The binder covers a largely helical face of Regulator of sigma D from Methylococcaceae, where nonpolar and aromatic side chains lie among charged ones.

Target sequence: MATTVEPARPERRQRTAQLIDELQHERRDLWSLYCQIGELKPFNDVEPVKSKLMRFAEVLVDYVSLGHFGLYERILSGTERRESLIAVATDIYPEFSEVTELSVSFNDKYENAGEASALTNLADDLSALGESLARRFELEDRLCGLMRR

Starting minibinder, 94 residues: FRFALEIFADAMEDNPDPASLREQYRRLRAEFGGDDIYYLLAILLALRYAFEVQEQYPDLSPEEQAEKLRERVDEFFALFDDDDDDDDDDDDDD

Here is the predicted structure of the unmutated complex.
């Protein structure tokens, strides 16, 4: 059926808002899984831990990918014109990149964990990843707050 | 990112063995992964999607699976495009 013609450029803002909502949804799922894995400590029973880890790693890669390809590429590739937003995104990008690298390394280490010995360092690795994710969430909230304006 | 996708699509067509694909990922990550976070994510997503395609479509030929991989990656990046239509097709010849 006939639809209202969109104004000159509101669809970019609507698309950005949709991406932010998606990212924040992924963030909530990711953090919930992080906490659920923490409840399985000590990691003596491999199968429940492995099951949760596979799900967590899947959501983790989705989350960091949405952030980098959906938000940062759009801001830093030249499509964004708000100078204060570009400045904030540029300033925090190195920390975002570090968290992404840590996330990929975590995924690589644990995606094929098949035995209890593969989980020896899991508690330490989760602790480090959780601190980095918490920092990334803070920086994201700052960035998303600016993008909504 | 098309560069990483085509490496895995070509690898899948040539040798679809999961261990071979994982070795290709490890080589690319060691060579380039520390320098470019977008490349790092691209090679990881390409590998992940290659495994998903092999699991979801185990009966397809390696060439058909490679095409499914290209479709899967296109679906992911369609989420980030601003244009409602392509301005122009960059398709290869028919």
């Amino acid at each position: 059926m006939a639809t209202t013609v969109e104004p000159a450029r509101p669809e970019r803002r609507q698309r950005t808002a949709q991406l932010i909502d998606e990212l924040q949804h992924e963030r909530r799922d990711l953090w919930s899984l992080y906490c659920q894995i923490g409840e399985l400590k000590p990691f003596n029973d491999v199968e429940p831990v492995k099951s949760k880890l596979m799900r967590f790693a899947e959501v983790l890669v989705d989350y960091v990918s949405l952030g980098h390809f959906g938000l940062y590429e759009r801001i830093l590739s030249g499509t964004e014109r708000r100078e204060s937003l570009i400045a904030v995104a540029t300033d925090i990008y190195p920390e975002f990149s570090e968290v992404t690298e840590l996330s990929v390394s975590f995924n690589d280490k644990y995606e094929n964990a098949g035995e209890a010995s593969a989980l020896t360092n899991l508690a330490d690795d989760l602790s480090a990843l959780g601190e980095s994710l918490a920092r990334r969430f803070e920086l994201e909230d700052r960035l998303c707050g600016l993008m909504r304006r | 990112f098309r560069f990483a996708l085509e490496i895995f699509a070509d690898a899948m067509e040539d040798n679809p063995d999961p261990a071979s694909l994982r070795e290709q990922y490890r080589r690319l990550r060691a060579e380039f992964g520390g320098d470019d976070i977008y490349y790092l994510l691209a090679i990881l997503l390409a590998l992940r999607y290659a495994f998903e395609v092999q699991e979801q479509y185990p009966d397809l030929s390696p060439e058909e699976q490679a095409e499914k991989l290209r479709e899967r990656v296109d679906e992911f990046f369609a989420l980030f495009d601003d244009d409602d239509d392509d301005d122009d097709d960059d398709d290869d010849d028919d």

All structures and binding effects here, however plausible, are computed rather than measured. Each trial mutates the baseline, meaning the best binder so far.

Problem 1. Good or bad for binding: alanine 4 to proline?

Solution. Good, by prediction, and the mutation is kept. Neither residue makes a steady target contact from this spot in the binder's first helix, so contacts do not explain the gain.

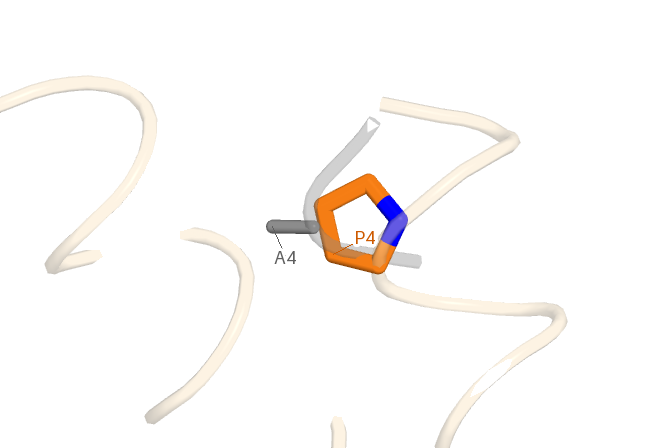
Alanine 4 to proline, with the old side chain gray and the new orange; target residues, blue in close-ups, are too distant to appear. The close-ups each come from a single predicted structure, whose polar contacts are dashed; the description keeps to bonds found in a majority of the models.

Problem 2. Is the variant with leucine 45 to glycine and aspartate 88 to histidine expected to bind less well than the baseline?

Solution. Yes, it is predicted to bind more weakly, and the baseline stays. Leu45, in the binder's third helix, rests against target Val61 and Ser65, while loop residue Asp88 only grazes the target. Both replacements lose contact. Lost leucine packing is a plausible cause, though the mutations are not tested separately.

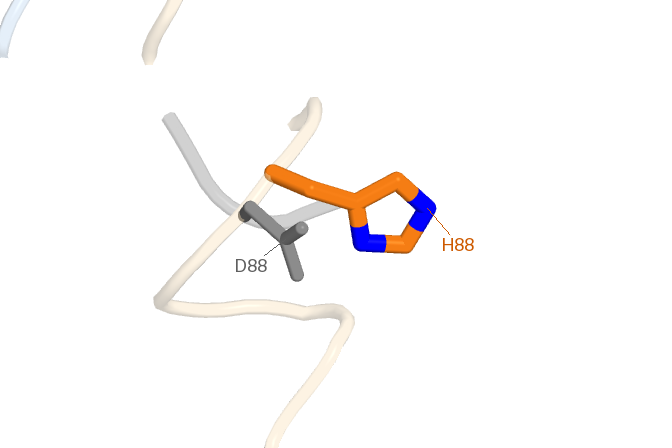
Aspartate 88 to histidine, with the old binder overlaid on the new pose and no target residue nearby.

Problem 3. Which is predicted to bind more tightly, the baseline or the tyrosine 38 to leucine variant?

Solution. Neither; they are about equivalent as modelled, so tyrosine stays. Both side chains reach from the third helix to target His68 and Phe69, suggesting that this packing does not require a ring.

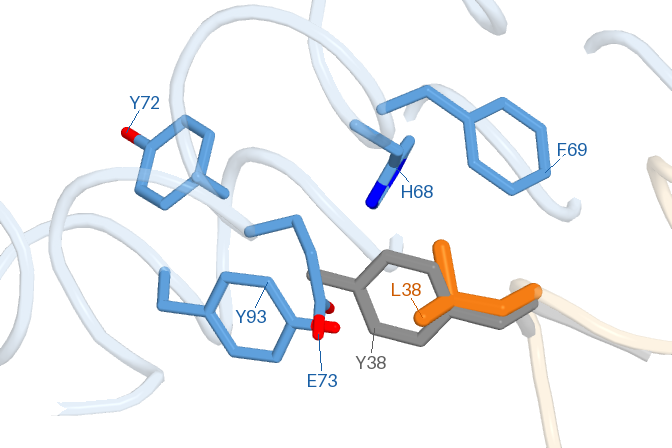
Tyrosine 38 to leucine, beside target His68, Phe69 and Glu73.

Problem 4. After arginine 29 to aspartate, is the binder expected to bind more or less avidly?

Solution. Less avidly, the prediction suggests, so arginine remains. Arg29, in the binder's second helix, forms a salt bridge with target Asp108. Aspartate puts two negative charges together, probably turning attraction into repulsion.

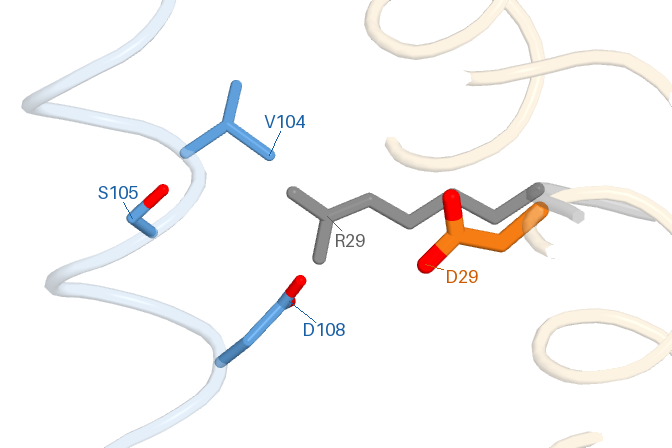
Arginine 29 to aspartate, near target Val104, Ser105 and Asp108.

Problem 5. Good or bad for binding: phenylalanine 76 to lysine with phenylalanine 80 to methionine?

Solution. Bad, as modelled, and both are dropped. In the binder's fourth helix, Phe76 covers target Ser65 and Phe69, while Phe80 covers target Leu19, Leu66, Phe69 and Gly70. Lysine merely brushes target Glu26, and methionine retains only Gly70. Uncovering this largely nonpolar patch likely hurts, but neither mutation can be singled out.

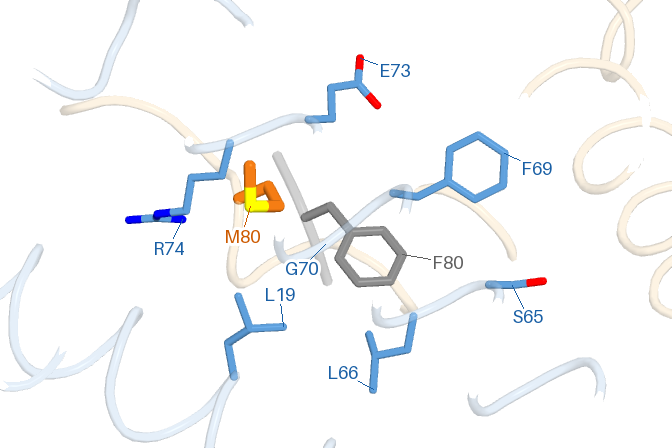
Phenylalanine 80 to methionine, among target Leu19, Leu66, Phe69 and Gly70.

Problem 6. Would one expect the leucine 40 to tyrosine variant to bind less well than the baseline?

Solution. Yes, it is expected to bind less tightly, so leucine stays. From the third helix, leucine sits against target Val104, which tyrosine hardly touches. The binder shifts, and its Ile37 and Leu41 lose target His68 and Thr100, respectively. The larger ring may fit poorly.

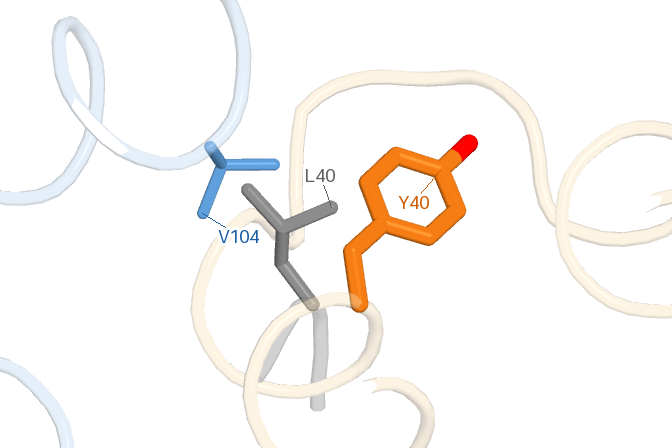
Leucine 40 to tyrosine, beside target Val104.

Problem 7. Compare the tyrosine 25 to isoleucine variant with the baseline: which is expected to bind more tightly?

Solution. The baseline, by a wide predicted margin, and it stands. Tyr25, in the binder's second helix, lies against target Asp108 and hydrogen-bonds to it. Isoleucine cannot offer that bond, which may explain the loss, although the variant cannot be placed reliably on the target.

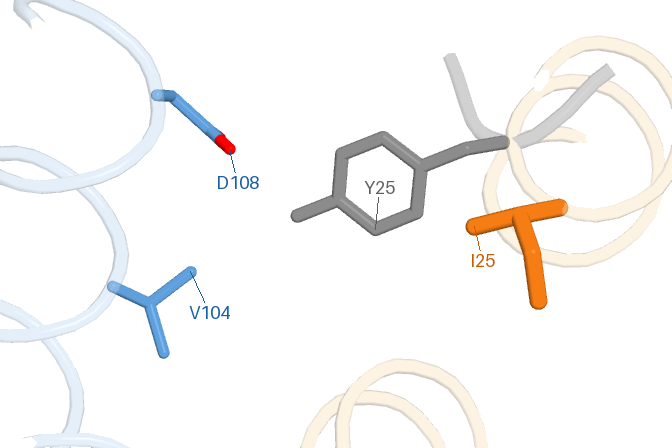
Tyrosine 25 to isoleucine, with target Val104 and Asp108.

Problem 8. After leucine 45 to glutamate, is predicted binding more or less avid?

Solution. Less avid, as computed, so leucine is retained. Glutamate preserves the packing against target Val61 and Ser65 and adds a hydrogen bond to Ser65, but brings negative charge near target Asp62. Repulsion and lost nonpolar character probably outweigh the new bond.

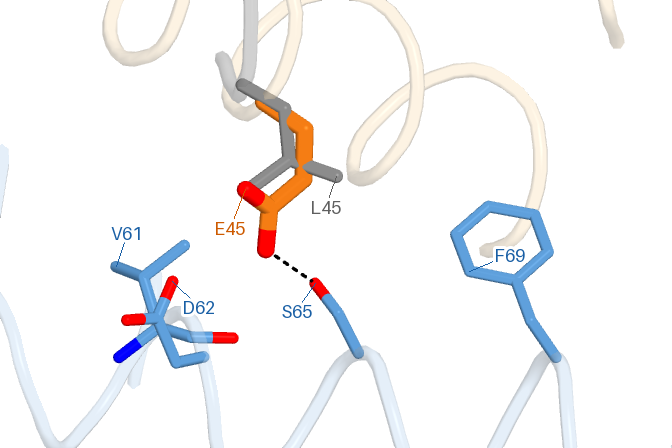
Leucine 45 to glutamate, near target Val61, Asp62 and Ser65.

Problem 9. Good or bad for binding: phenylalanine 77 to aspartate?

Solution. Bad, by prediction, and the baseline holds. The binder's fourth-helix Phe77 meets target Phe69, whereas aspartate finds no lasting partner. A short, charged side chain seems a poor substitute for contact between rings.

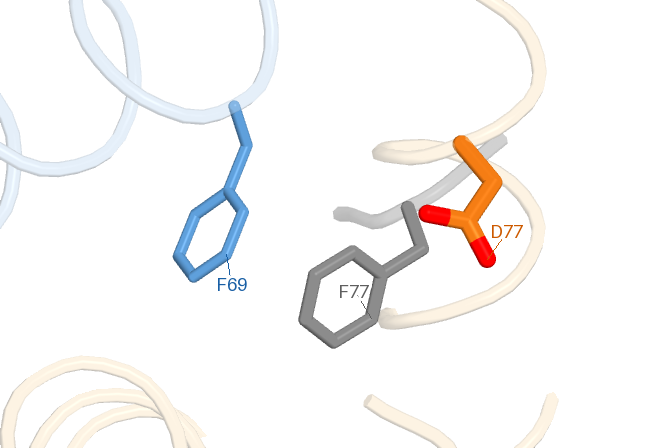
Phenylalanine 77 to aspartate, beside target Phe69.

Problem 10. Is the variant with arginine 48 to glutamate and aspartate 82 to glycine expected to bind less well than the baseline?

Solution. Yes, it is predicted to bind more weakly, and neither mutation is kept. In this baseline, third-helix Arg48 touches target Glu58, hydrogen-bonds to target Asn107 and pairs with target Glu111. The binder's loop residue Asp82 only skims target Arg74. Reversing arginine's charge among acidic neighbours could be responsible, but the variant's placement is uncertain and both mutations may contribute.

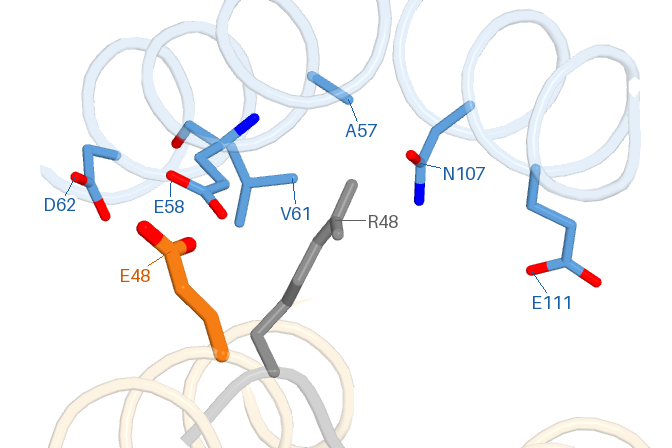
Arginine 48 to glutamate, with target Glu58, Asp62, Asn107 and Glu111.

Problem 11. Which is expected to bind more tightly, the baseline or a variant with arginine 22 to asparagine and aspartate 83 to glutamate?

Solution. Neither; predicted binding is comparable, and the baseline stays. Position 22, in the binder's second helix, loses its salt bridge with target Glu111, while loop position 83 turns a faint contact with target Arg15 into a salt bridge. The effects may cancel, or both may be small.

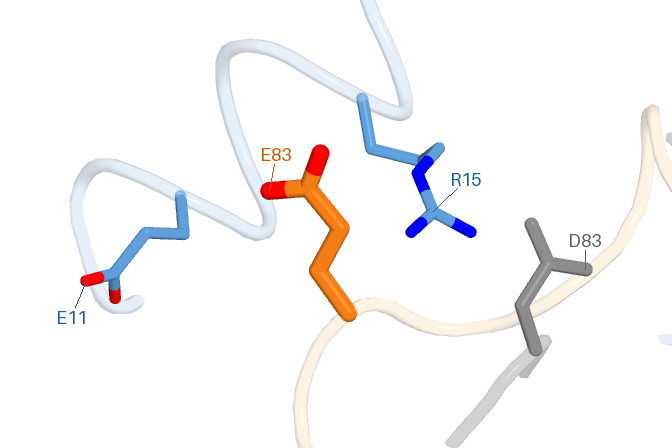
Aspartate 83 to glutamate, near target Glu11 and Arg15, with the old binder overlaid on the new pose.

Problem 12. After arginine 22 to asparagine and leucine 41 to tryptophan, is modelled binding more or less avid?

Solution. Far less avid, by prediction, and both are discarded. The binder's third-helix Leu41 nestles against target His68, Phe69 and Thr100, and its Arg22 pairs with target Glu111. No dependable arrangement emerges for the variant. Since Asn22 is tolerated in the previous pairing, tryptophan's bulk is the likelier cause.

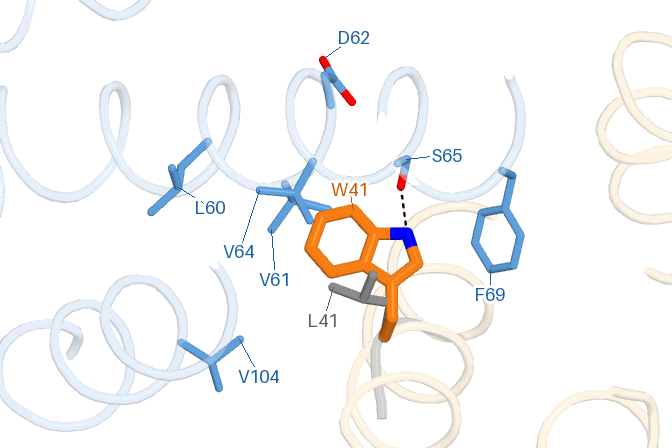
Leucine 41 to tryptophan, among target Val61, Val64, Phe69 and Val104.

Problem 13. Good or bad for binding: tyrosine 38 to serine with valine 73 to methionine?

Solution. Good, as modelled, and both enter the baseline. Binder position 38 trades packing against target His68 and Phe69 for hydrogen bonds to target His68 and Glu73. Binder position 73, in the fourth helix, has no steady target contact either way. Serine's small hydroxyl side chain plausibly suits these polar partners, though its effect is not isolated.

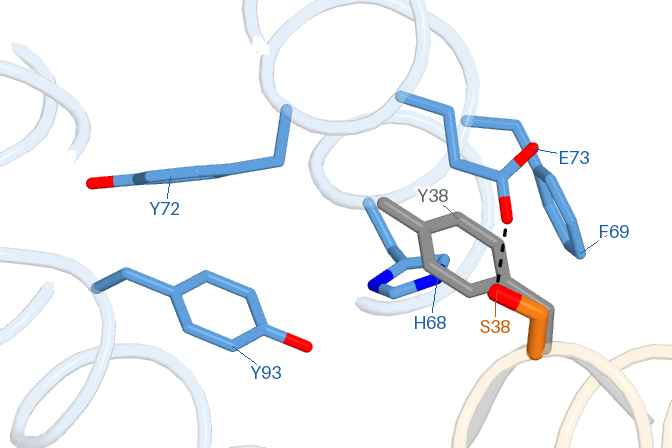
Tyrosine 38 to serine, beside target His68, Phe69 and Glu73.

Problem 14. Would one expect the phenylalanine 80 to valine variant to bind less well?

Solution. No; better binding is expected, and valine is adopted. It keeps target Phe69 and Gly70 but gives up Leu19 and Leu66, while the backbone of binder Ala78 gains a hydrogen bond to target Arg15. A compact side chain may let the fourth helix settle differently, although contacts do not clearly explain the gain.

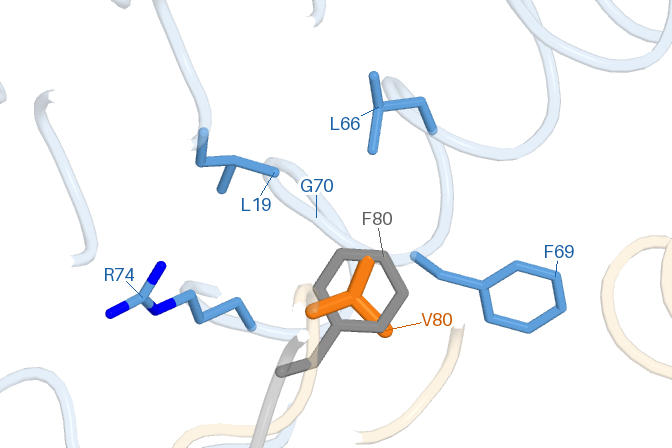
Phenylalanine 80 to valine, among target Leu19, Leu66, Phe69 and Gly70.

Problem 15. Compare the baseline with a variant carrying arginine 29 to glutamine and arginine 48 to asparagine: which is expected to bind more tightly?

Solution. The baseline, by prediction, and it is retained. Binder position 29 exchanges its salt bridge with target Asp108 for a hydrogen bond. Binder Arg48, now lying against target Glu58 and Val61 and paired with Asp62, gives way to a side chain that scarcely reaches them, and the binder shifts. Removing positive charge from these acidic patches probably accounts for the predicted loss.

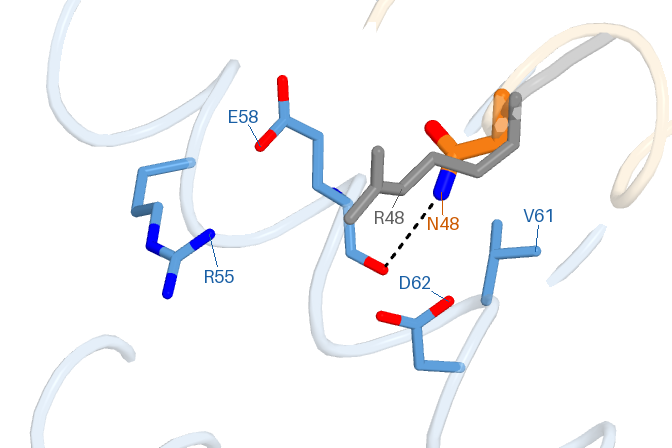
Arginine 48 to asparagine, near target Glu58, Val61 and Asp62.

Problem 16. After arginine 48 to alanine and valine 80 to tyrosine, is predicted binding more or less avid?

Solution. Much less avid, as computed, so neither is kept. Alanine loses arginine's bonds to target Asp62 and the Glu58 backbone, only grazing Val61. Tyrosine keeps valine's contact with target Gly70 but loses Phe69. Either loss, or both, could account for the drop.

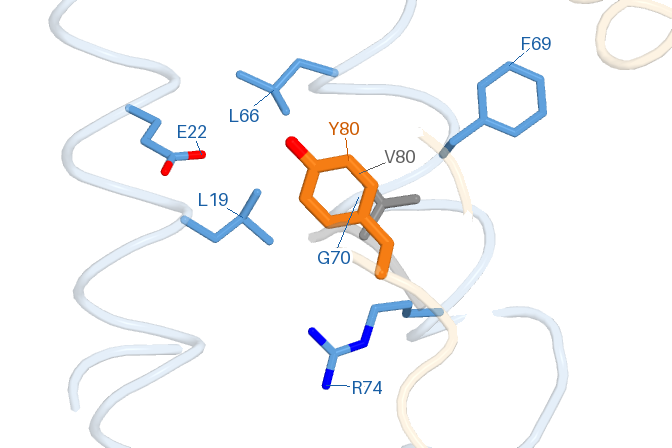
Valine 80 to tyrosine, near target Leu66, Phe69 and Gly70.

Problem 17. Good or bad for binding: phenylalanine 3 to threonine with isoleucine 37 to leucine?

Solution. Good, by prediction, and both are kept. Binder loop position 3 has no stable target contact before or after. In the third helix, the baseline's Ile37 meets only target Thr100, whereas leucine also reaches target His68, Ser97 and Glu101. Its different branching may fit better, though threonine could contribute.

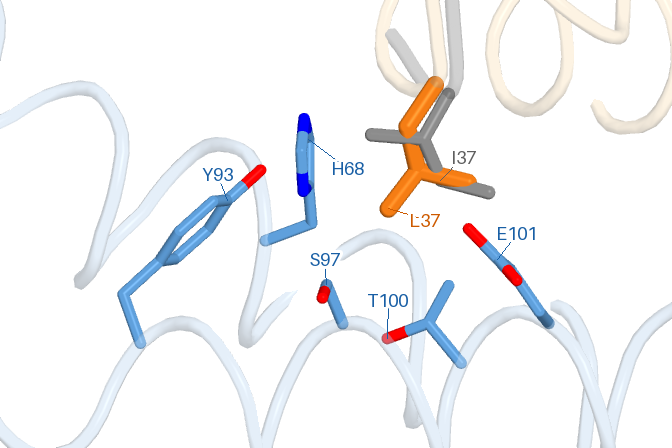
Isoleucine 37 to leucine, among target His68, Ser97, Thr100 and Glu101.

The best design overall carries Thr3, Pro4, Leu37, Ser38, Met73 and Val80, and is predicted to bind far better than the starting binder.

Its sequence: FRTPLEIFADAMEDNPDPASLREQYRRLRAEFGGDDLSYLLAILLALRYAFEVQEQYPDLSPEEQAEKLRERMDEFFALVDDDDDDDDDDDDDD

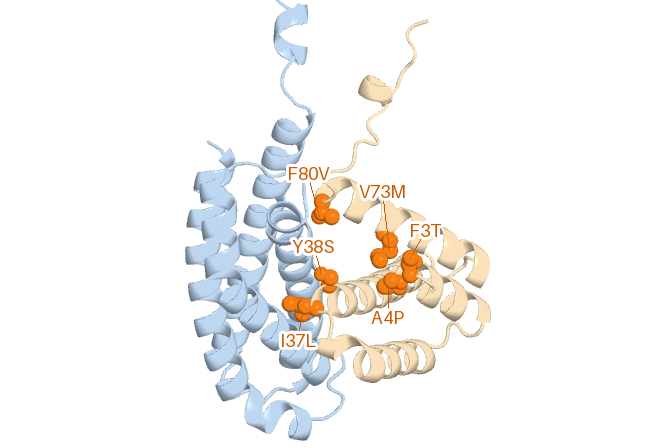
The whole final complex, with the target pale blue, the binder pale orange and mutated side chains as orange spheres.

The predictions favor nonpolar packing bordered by matched polar contacts. In the binder's third helix, leucines at 37, 40, 41, 44 and 45 cover the surface around target Val61, His68, Phe69, Thr100 and Val104. In the fourth, phenylalanines at 76 and 77 and a compact valine at 80 gather around target Phe69. Arginines at binder positions 29 and 48 suit target Asp108 and Asp62, tyrosine at 25 bonds to Asp108, and serine at 38 matches target His68 and Glu73.

The predictions disfavor acidic side chains at binder positions 29, 45 and 77, tyrosine at 40 and isoleucine at 25. Paired mutations also argue, less directly, against tryptophan at 41 and against giving up arginine at 48.